# An antibody against a Planctomycetaceae monooxygenase

The antibody Fv covers a patch of helices and loops on an antibiotic biosynthesis monooxygenase from Planctomycetaceae, where prolines and leucines lie among charged side chains. Nothing here is measured: structures and effects on binding all come from a model.

Target: MALSELHPLAQEVSAQLGDHQGEFHMLVRFQVRNEHGPQLLNAFKTPITETRKEEGNIGYRVVQLATSQETFVVLEHWRNLAALDSHLKQPYLATLLDNLEPILTEPPAVDVFIEK

Starting design: VH: EVQLQQFGAELVKPGASVKISCKASGYTFTKYDMDWVKQSHGKSLEWIGDIYPGDGNTVYNQKFKGKATLTVDKSSSTAYMELRSLTSEDTAIYYCARGYKIRMDHWGQGTSVTVSS VL: DIVMTQSPSSLSVSAGEKVTMSCKSSQSLFNLVYNKNFLAWYQQKPGQPPKLLISGASNRYSGVPDRFTGSGSGTDFTLTISSVQAEDLAVYYCQNQYSRVPTFGAGTKLELK

The two are predicted to dock like this:
Amino acid sequence: MALSELHPLAQEVSAQLGDHQGEFHMLVRFQVRNEHGPQLLNAFKTPITETRKEEGNIGYRVVQLATSQETFVVLEHWRNLAALDSHLKQPYLATLLDNLEPILTEPPAVDVFIEK
Amino acid sequence: EVQLQQFGAELVKPGASVKISCKASGYTFTKYDMDWVKQSHGKSLEWIGDIYPGDGNTVYNQKFKGKATLTVDKSSSTAYMELRSLTSEDTAIYYCARGYKIRMDHWGQGTSVTVSS
Amino acid sequence: DIVMTQSPSSLSVSAGEKVTMSCKSSQSLFNLVYNKNFLAWYQQKPGQPPKLLISGASNRYSGVPDRFTGSGSGTDFTLTISSVQAEDLAVYYCQNQYSRVPTFGAGTKLELK
Repeated sequence: MALSELHPLAQEVSAQLGDHQGEFHMLVRFQVRNEHGPQLLNAFKTPITETRKEEGNIGYRVVQLATSQETFVVLEHWRNLAALDSHLKQPYLATLLDNLEPILTEPPAVDVFIEK
Repeated sequence: EVQLQQFGAELVKPGASVKISCKASGYTFTKYDMDWVKQSHGKSLEWIGDIYPGDGNTVYNQKFKGKATLTVDKSSSTAYMELRSLTSEDTAIYYCARGYKIRMDHWGQGTSVTVSS
Repeated sequence: DIVMTQSPSSLSVSAGEKVTMSCKSSQSLFNLVYNKNFLAWYQQKPGQPPKLLISGASNRYSGVPDRFTGSGSGTDFTLTISSVQAEDLAVYYCQNQYSRVPTFGAGTKLELK
């Protein structure tokens, strides 16, 4: 698949991975007001279930920062870039982002990691 | 119909405080952030802070900490901003604005605060 | 804080002409997760509050005429009015909606000759 056909986030991840092939991790941080924590967790129920069924997903967990009820991180582990690209194009991810947008206090932050 | 009602003018003396109001109607007050914005004559817009009426949490622009205090009264669907220790630099129009998915999508008419001796 | 720089500070044009104004941010306003730019444009007519025109850099708000077009990405944004009407006389502000502290540009004043 040509680079231009990848989801835009997958294109950026490809650029960060460079020549690295295979598995990688992502941390995606979401910030919400304290009142909205339960709403965020509810919105993730279907995406968690469906993502873990994807052939290319090795792990997908939503965690809360131990020192703040307003900070949630998605711990993601992917077999390769193509797996992430396929995931990013799923309808349930689009639905998730639509549900979260009104409760986020800032845009999500993404960090990409290569296991050492 | 979304409306944010502000009253048009306050004339105050240096050193005093003023509390201005923003009465919301046409929507569920507790589900939308309320932002406050300052506009000095001939100058750009400055964000003062916001308050979420659902839980009363506030965030302030550091420039306005100690100057402005944001509160709400849920029973009357009214947001308030108190400005303290007024100086001539506080002379401005002060707007309230609400937002949900799109921030500051509706604005009040503004309250003109004039600080003079 | 993200600094928003608008140019020019004023424009004087005839009705029916096309105008273009620039907004530049000191940091990228593009978010990869949402695949969008967190940039808004406001119109402020004399004696009125600001009125939302464009969100997400390019999405017209409800009721905004088609002659208003927002474009650009990252740090460079443009508002274009394809055929200026008398009612478009206003100051136009861009606003960073990326950071927790939203910041405004100094504005571009549009005048008719």

Numbering is sequential along each chain. The heavy chain faces the target's Arg33 and Glu35, while light-chain CDR-L1 covers Pro8, Leu97, Glu101, Pro107 and Pro108. Each variant is compared with the template, the best design so far.

## CDR-H2 and CDR-L1

The first variant combines heavy-chain D50Y and Y52W with light-chain F38M. The predicted verdict: strongly destabilizing for binding. Heavy-chain Asp50 forms a salt bridge with the target's Arg33, which tyrosine cannot replace, and Tyr52 rests on Arg33, Glu35 and His36. Light-chain Phe38 lies against the target's Pro107. The variant has no reliable pose, so the cause stays open.

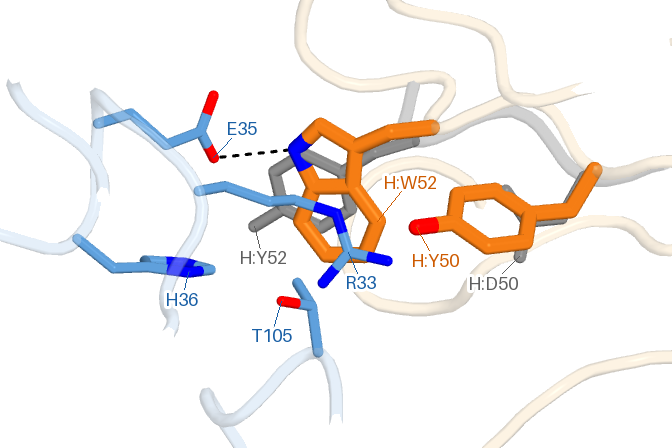
Heavy-chain D50Y and Y52W near the target's Arg33, Glu35 and His36, with old side chains gray, new ones orange and target residues blue. These views use one predicted model apiece and draw its polar contacts as dashes; some don't hold up in repeat predictions, and the text doesn't count them.

With heavy-chain G54K and light-chain L32Y, predicted affinity is higher. Glycine only grazes the target's Glu35, whereas lysine reaches it with a salt bridge. Tyrosine keeps leucine's packing on the target's Leu9 and Glu12 and adds a hydrogen bond to Glu12. Either could explain the gain, and both enter the template.

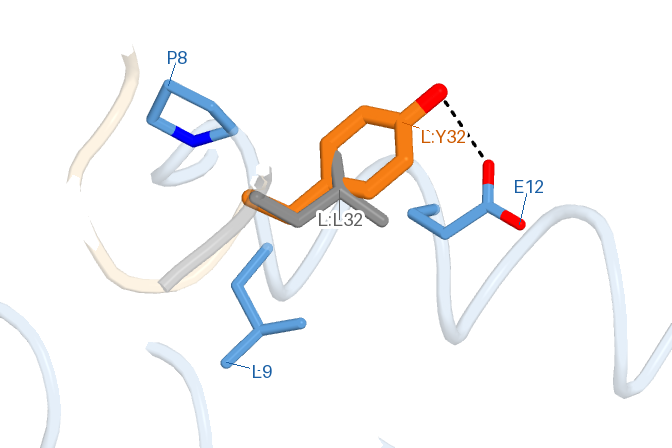
Light-chain L32Y beside the target's Pro8, Leu9 and Glu12.

## CDR-L3 and the surrounding loops

After light-chain P102I, computed affinity holds about steady. Neither side chain makes lasting contact with the target, which probably explains it. Proline stays.

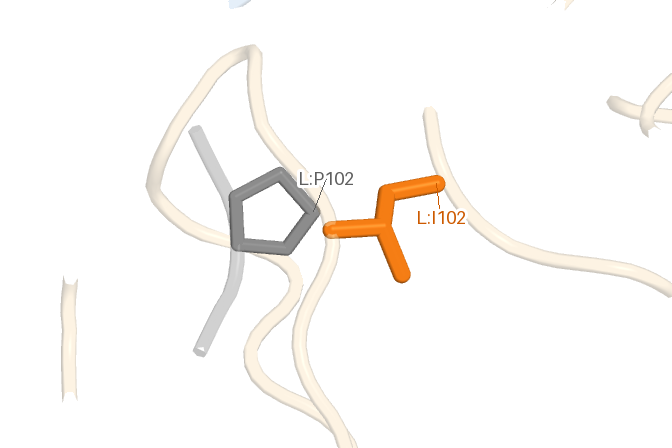
Light-chain P102I, with no target residue close enough to draw.

Pairing heavy-chain Y52D with light-chain R100F compromises predicted affinity. Phenylalanine removes a positive charge near the target's Arg33 and touches Thr105, which looks helpful. But Tyr52, which in this template packs on Arg33 and hydrogen-bonds to Glu35, gives way to an acid beside that glutamate. Lost packing and repulsion plausibly dominate.

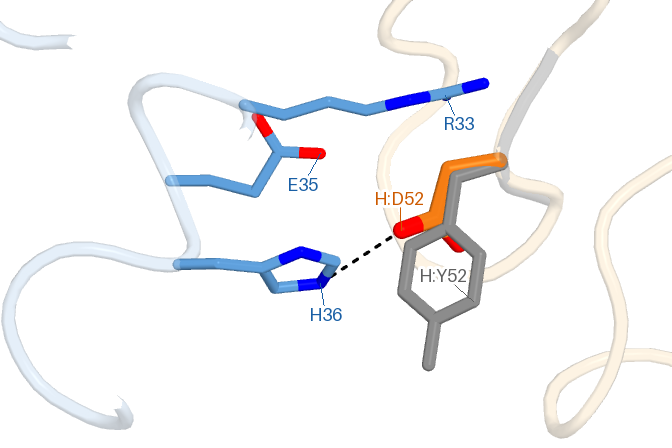
Heavy-chain Y52D near the target's Arg33, Glu35 and His36, with the old binder laid onto the new pose.

In silico, light-chain K36H, S99K and R100F together send affinity far below the template's. Lys36 forms a salt bridge with the target's Glu101, which a shorter, mostly neutral histidine is unlikely to sustain. Ser99 has no steady contact to lose. No dependable pose emerges, and the swaps cannot be judged separately.

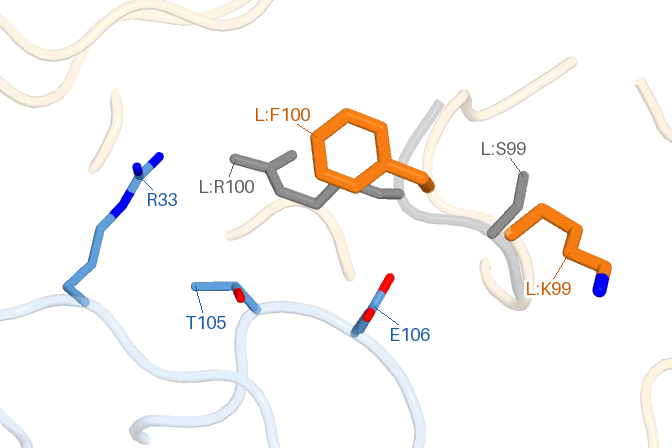
Light-chain S99K and R100F near the target's Arg33, Thr105 and Glu106.

## The light chain along the target's leucines and prolines

For light-chain Y34W, the modelled verdict is severely destabilizing for binding. Tyr34 nestles among the target's Leu97, Glu101, Leu104 and Pro108 and hydrogen-bonds to the backbone of Leu97 and Glu101. With tryptophan, the model cannot place the antibody confidently. The larger ring, lacking a hydroxyl, probably fits neither the space nor the backbone partners.

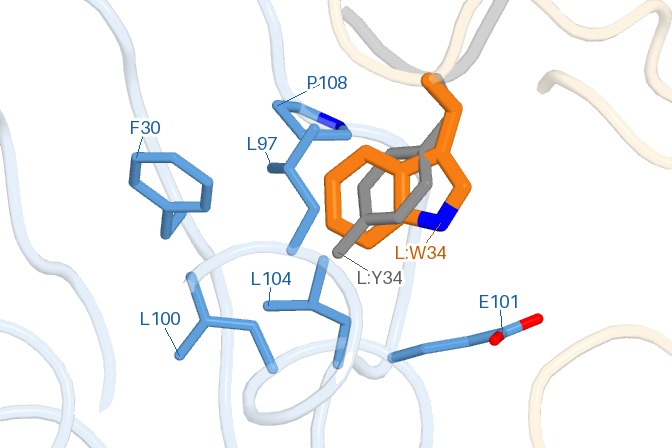
Light-chain Y34W among the target's Leu97, Glu101, Leu104 and Pro108.

With light-chain N35I and F38W, predicted affinity is lower. Isoleucine extends asparagine's contact with the target's Pro8 to His7, and tryptophan rests on Pro107 as phenylalanine does. These contacts do not explain the decline.

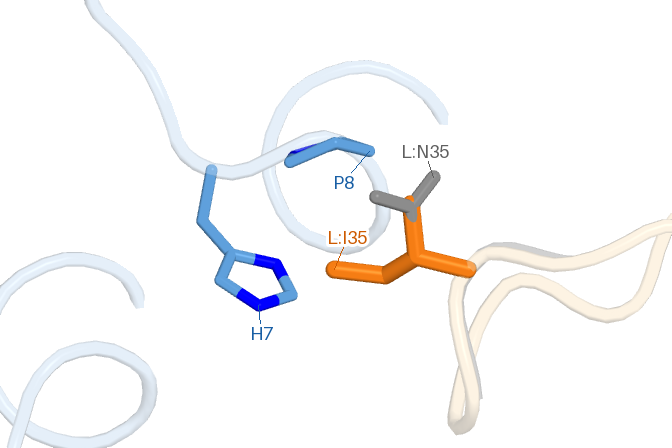
Light-chain N35I beside the target's His7 and Pro8.

As a result of light-chain Y34I, computed affinity drops sharply. Isoleucine still touches the target's Leu97, Leu104 and Pro108, but gives up Glu101 and the backbone hydrogen bonds. Nearby, light-chain Asn31 leaves Pro107 and Val33 leaves Leu97. A new salt bridge from heavy-chain Arg103 to Glu101 does not compensate. Hydrophobic contact alone seems insufficient here.

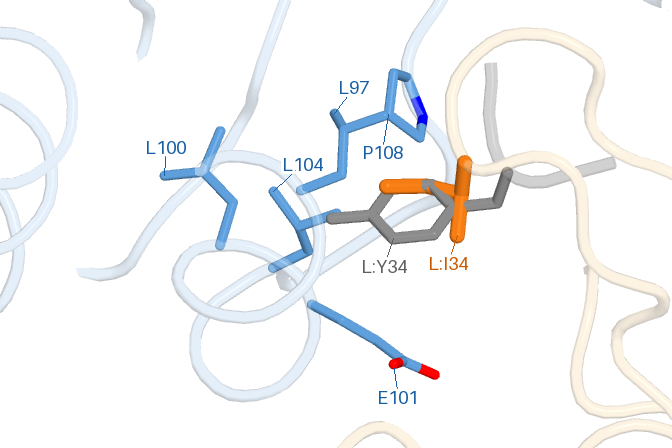
Light-chain Y34I among the target's Leu97, Glu101, Leu104 and Pro108.

Light-chain Q97M leaves predicted affinity about where it is. Both side chains merely brush the target's Pro107, and a new contact between light-chain Phe30 and the target's Pro8 brings no clear benefit. Glutamine stays.

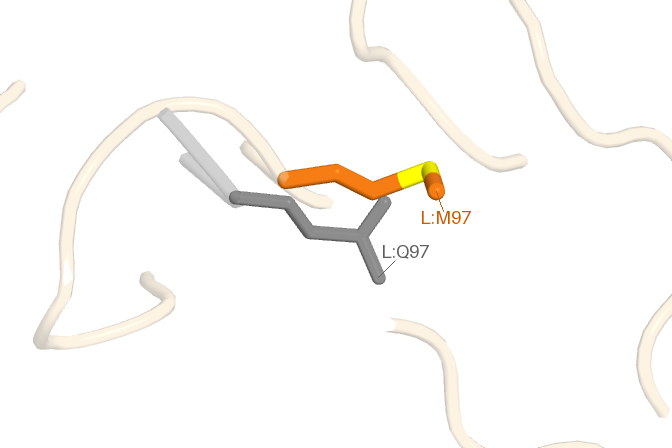
Light-chain Q97M, with no target residue near enough to show.

In silico, light-chain N35L improves affinity over the template. Asparagine touches the target's Pro8, while leucine covers both Pro8 and His7, and a nonpolar side chain probably suits those rings. Isoleucine reaches the same residues, so the earlier decline may reflect its different branching or the accompanying F38W. Leu35 joins the template.

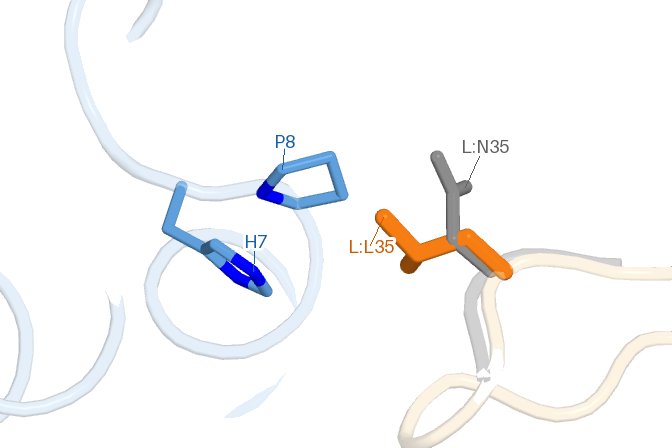
Light-chain N35L against the target's His7 and Pro8.

## Around the target's Glu70 and Pro107

Heavy-chain N57K and I102L, together with light-chain F38Y, are predicted to stabilize binding. Asn57 scarcely reaches the target's Glu70, but lysine packs against it and forms a salt bridge. Leu102 loses isoleucine's contacts with the target's Thr105 and Glu106, and Tyr38 keeps a ring on Pro107. The salt bridge is a plausible contributor, though untested alone. All three swaps carry forward.

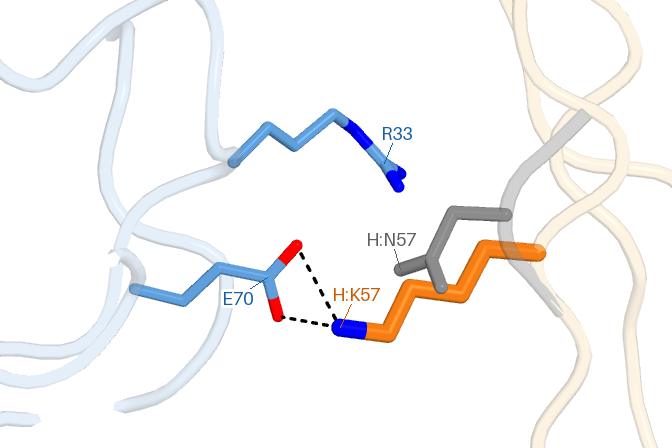
Heavy-chain N57K near the target's Arg33 and Glu70.

The light-chain Y38R variant's predicted affinity is lower than the template's. Arginine still touches the target's Pro107, but light-chain Tyr98 no longer does. Aromatic rings stack well on proline, and a flexible, charged chain may support that arrangement poorly.

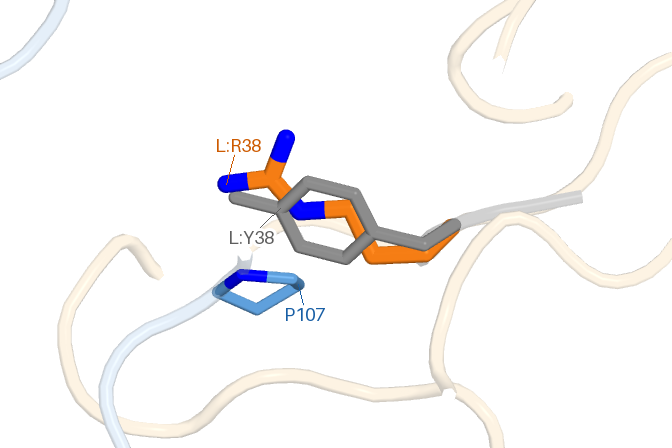
Light-chain Y38R beside the target's Pro107.

With light-chain V33I and Y38L, computed affinity decreases. Ile33 reaches further than valine, adding the target's Val28 and Val110, and Leu38 stays on Pro107. Heavy-chain Lys101 also gains a salt bridge to the target's Glu101. Yet light-chain Tyr34 loses its packing and hydrogen bond with Leu97, and Asn31 slips off Pro107. The new contacts may come at the cost of the loop's fit.

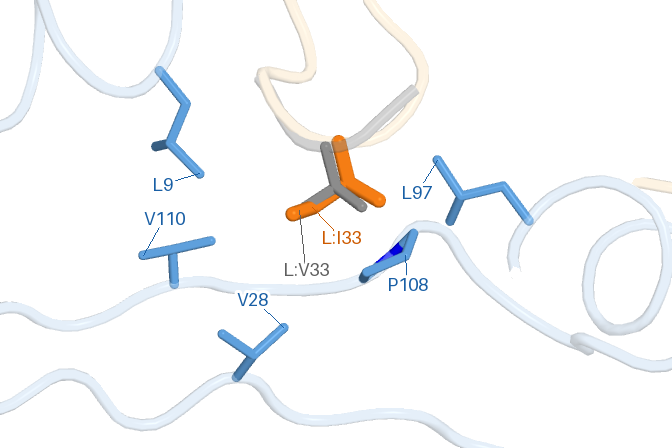
Light-chain V33I among the target's Val28, Leu97, Pro108 and Val110.

## Polar contacts on both chains

Combining heavy-chain K57N with light-chain N31D and L35Q badly compromises predicted affinity. The salt bridge to the target's Glu70 becomes a hydrogen bond. Asp31 loses asparagine's hydrogen bond to the Pro108 backbone, as expected when a donor is removed. Gln35 trades packing on His7 for a hydrogen bond. Each swap could contribute.

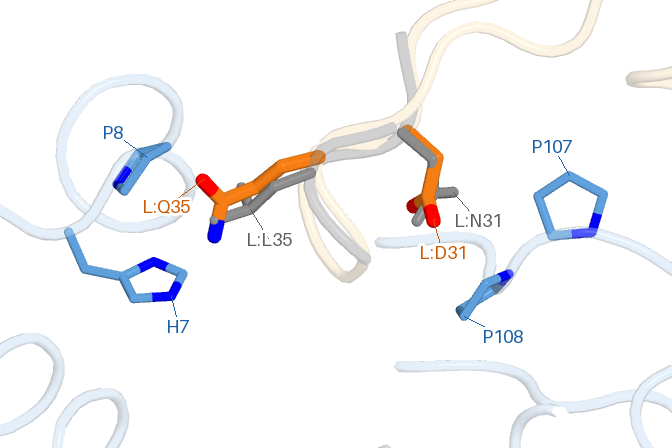
Light-chain L35Q and N31D near the target's His7, Pro8, Pro107 and Pro108.

In silico, heavy-chain Y52K lowers affinity. Lysine replaces tyrosine's hydrogen bond to the target's Glu35 with a salt bridge, but heavy-chain Lys54 loses its own bridge to that residue. The new charge also sits beside the target's Arg33. Neutral tyrosine seems better suited to a spot between opposite charges.

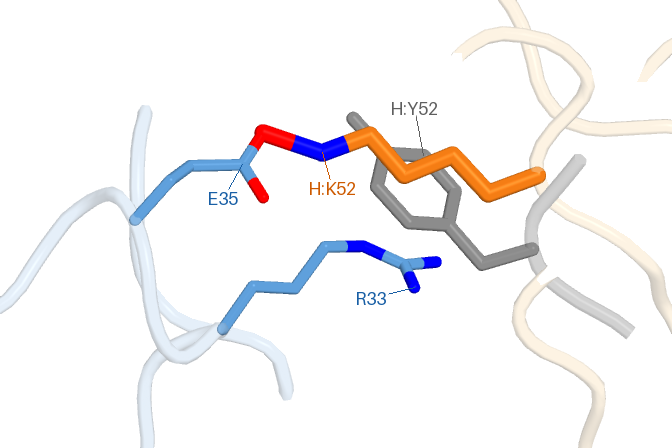
Heavy-chain Y52K beside the target's Arg33 and Glu35.

For heavy-chain K54R with light-chain Y34S and Y38M, the predicted verdict is strongly destabilizing for binding. Arginine preserves the salt bridge to the target's Glu35. Serine, however, hardly reaches Glu101, and methionine only skims Pro107. Light-chain Lys36 loses its bridge to Glu101, though heavy-chain Lys101 gains one. Removing Tyr34 is the likeliest cause, given the single swaps there.

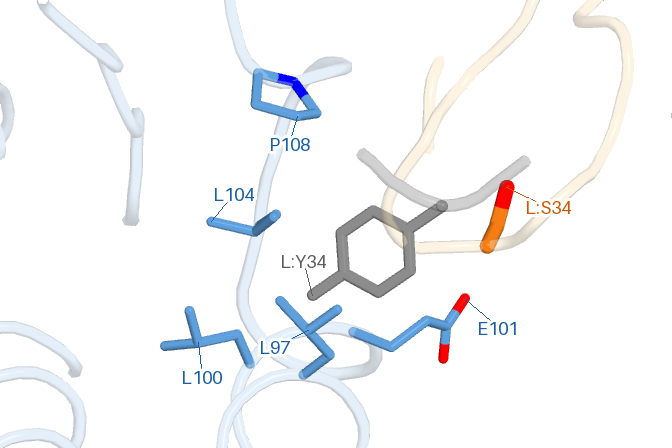
Light-chain Y34S near the target's Leu97, Glu101, Leu104 and Pro108.

## What the target wants

The best design carries heavy-chain G54K, N57K and I102L and light-chain L32Y, N35L and F38Y. It is predicted to bind far better than the start, with a confidently modelled interface.

Final design: VH: EVQLQQFGAELVKPGASVKISCKASGYTFTKYDMDWVKQSHGKSLEWIGDIYPKDGKTVYNQKFKGKATLTVDKSSSTAYMELRSLTSEDTAIYYCARGYKLRMDHWGQGTSVTVSS VL: DIVMTQSPSSLSVSAGEKVTMSCKSSQSLFNYVYLKNYLAWYQQKPGQPPKLLISGASNRYSGVPDRFTGSGSGTDFTLTISSVQAEDLAVYYCQNQYSRVPTFGAGTKLELK

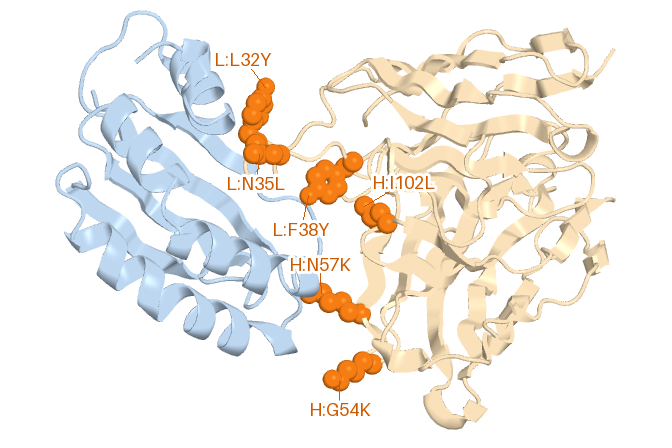
The final complex, with the target pale blue, the binder pale orange and the changed side chains as orange spheres.

On the light chain, the predictions most clearly favor Tyr34, which combines packing with hydrogen bonds to the target's backbone. They also favor Leu35 over the target's His7 and Pro8, and an aromatic ring of moderate size at position 38 against Pro107. With less direct evidence, they support keeping Asn31 as a hydrogen-bond donor, Tyr32 on Leu9 and Glu12, a compact Val33, and Lys36 opposite Glu101.

On the heavy chain, they favor acids at positions 33 and 50 near the target's Arg33, neutral Tyr52 between Arg33 and Glu35, and lysines at 54 and 57 facing Glu35 and Glu70. Most of this evidence comes from combined swaps.

The predictions argue against replacing light-chain Tyr34, putting a charge at heavy-chain 52 or arginine at light-chain 38, and adding contacts that displace established ones.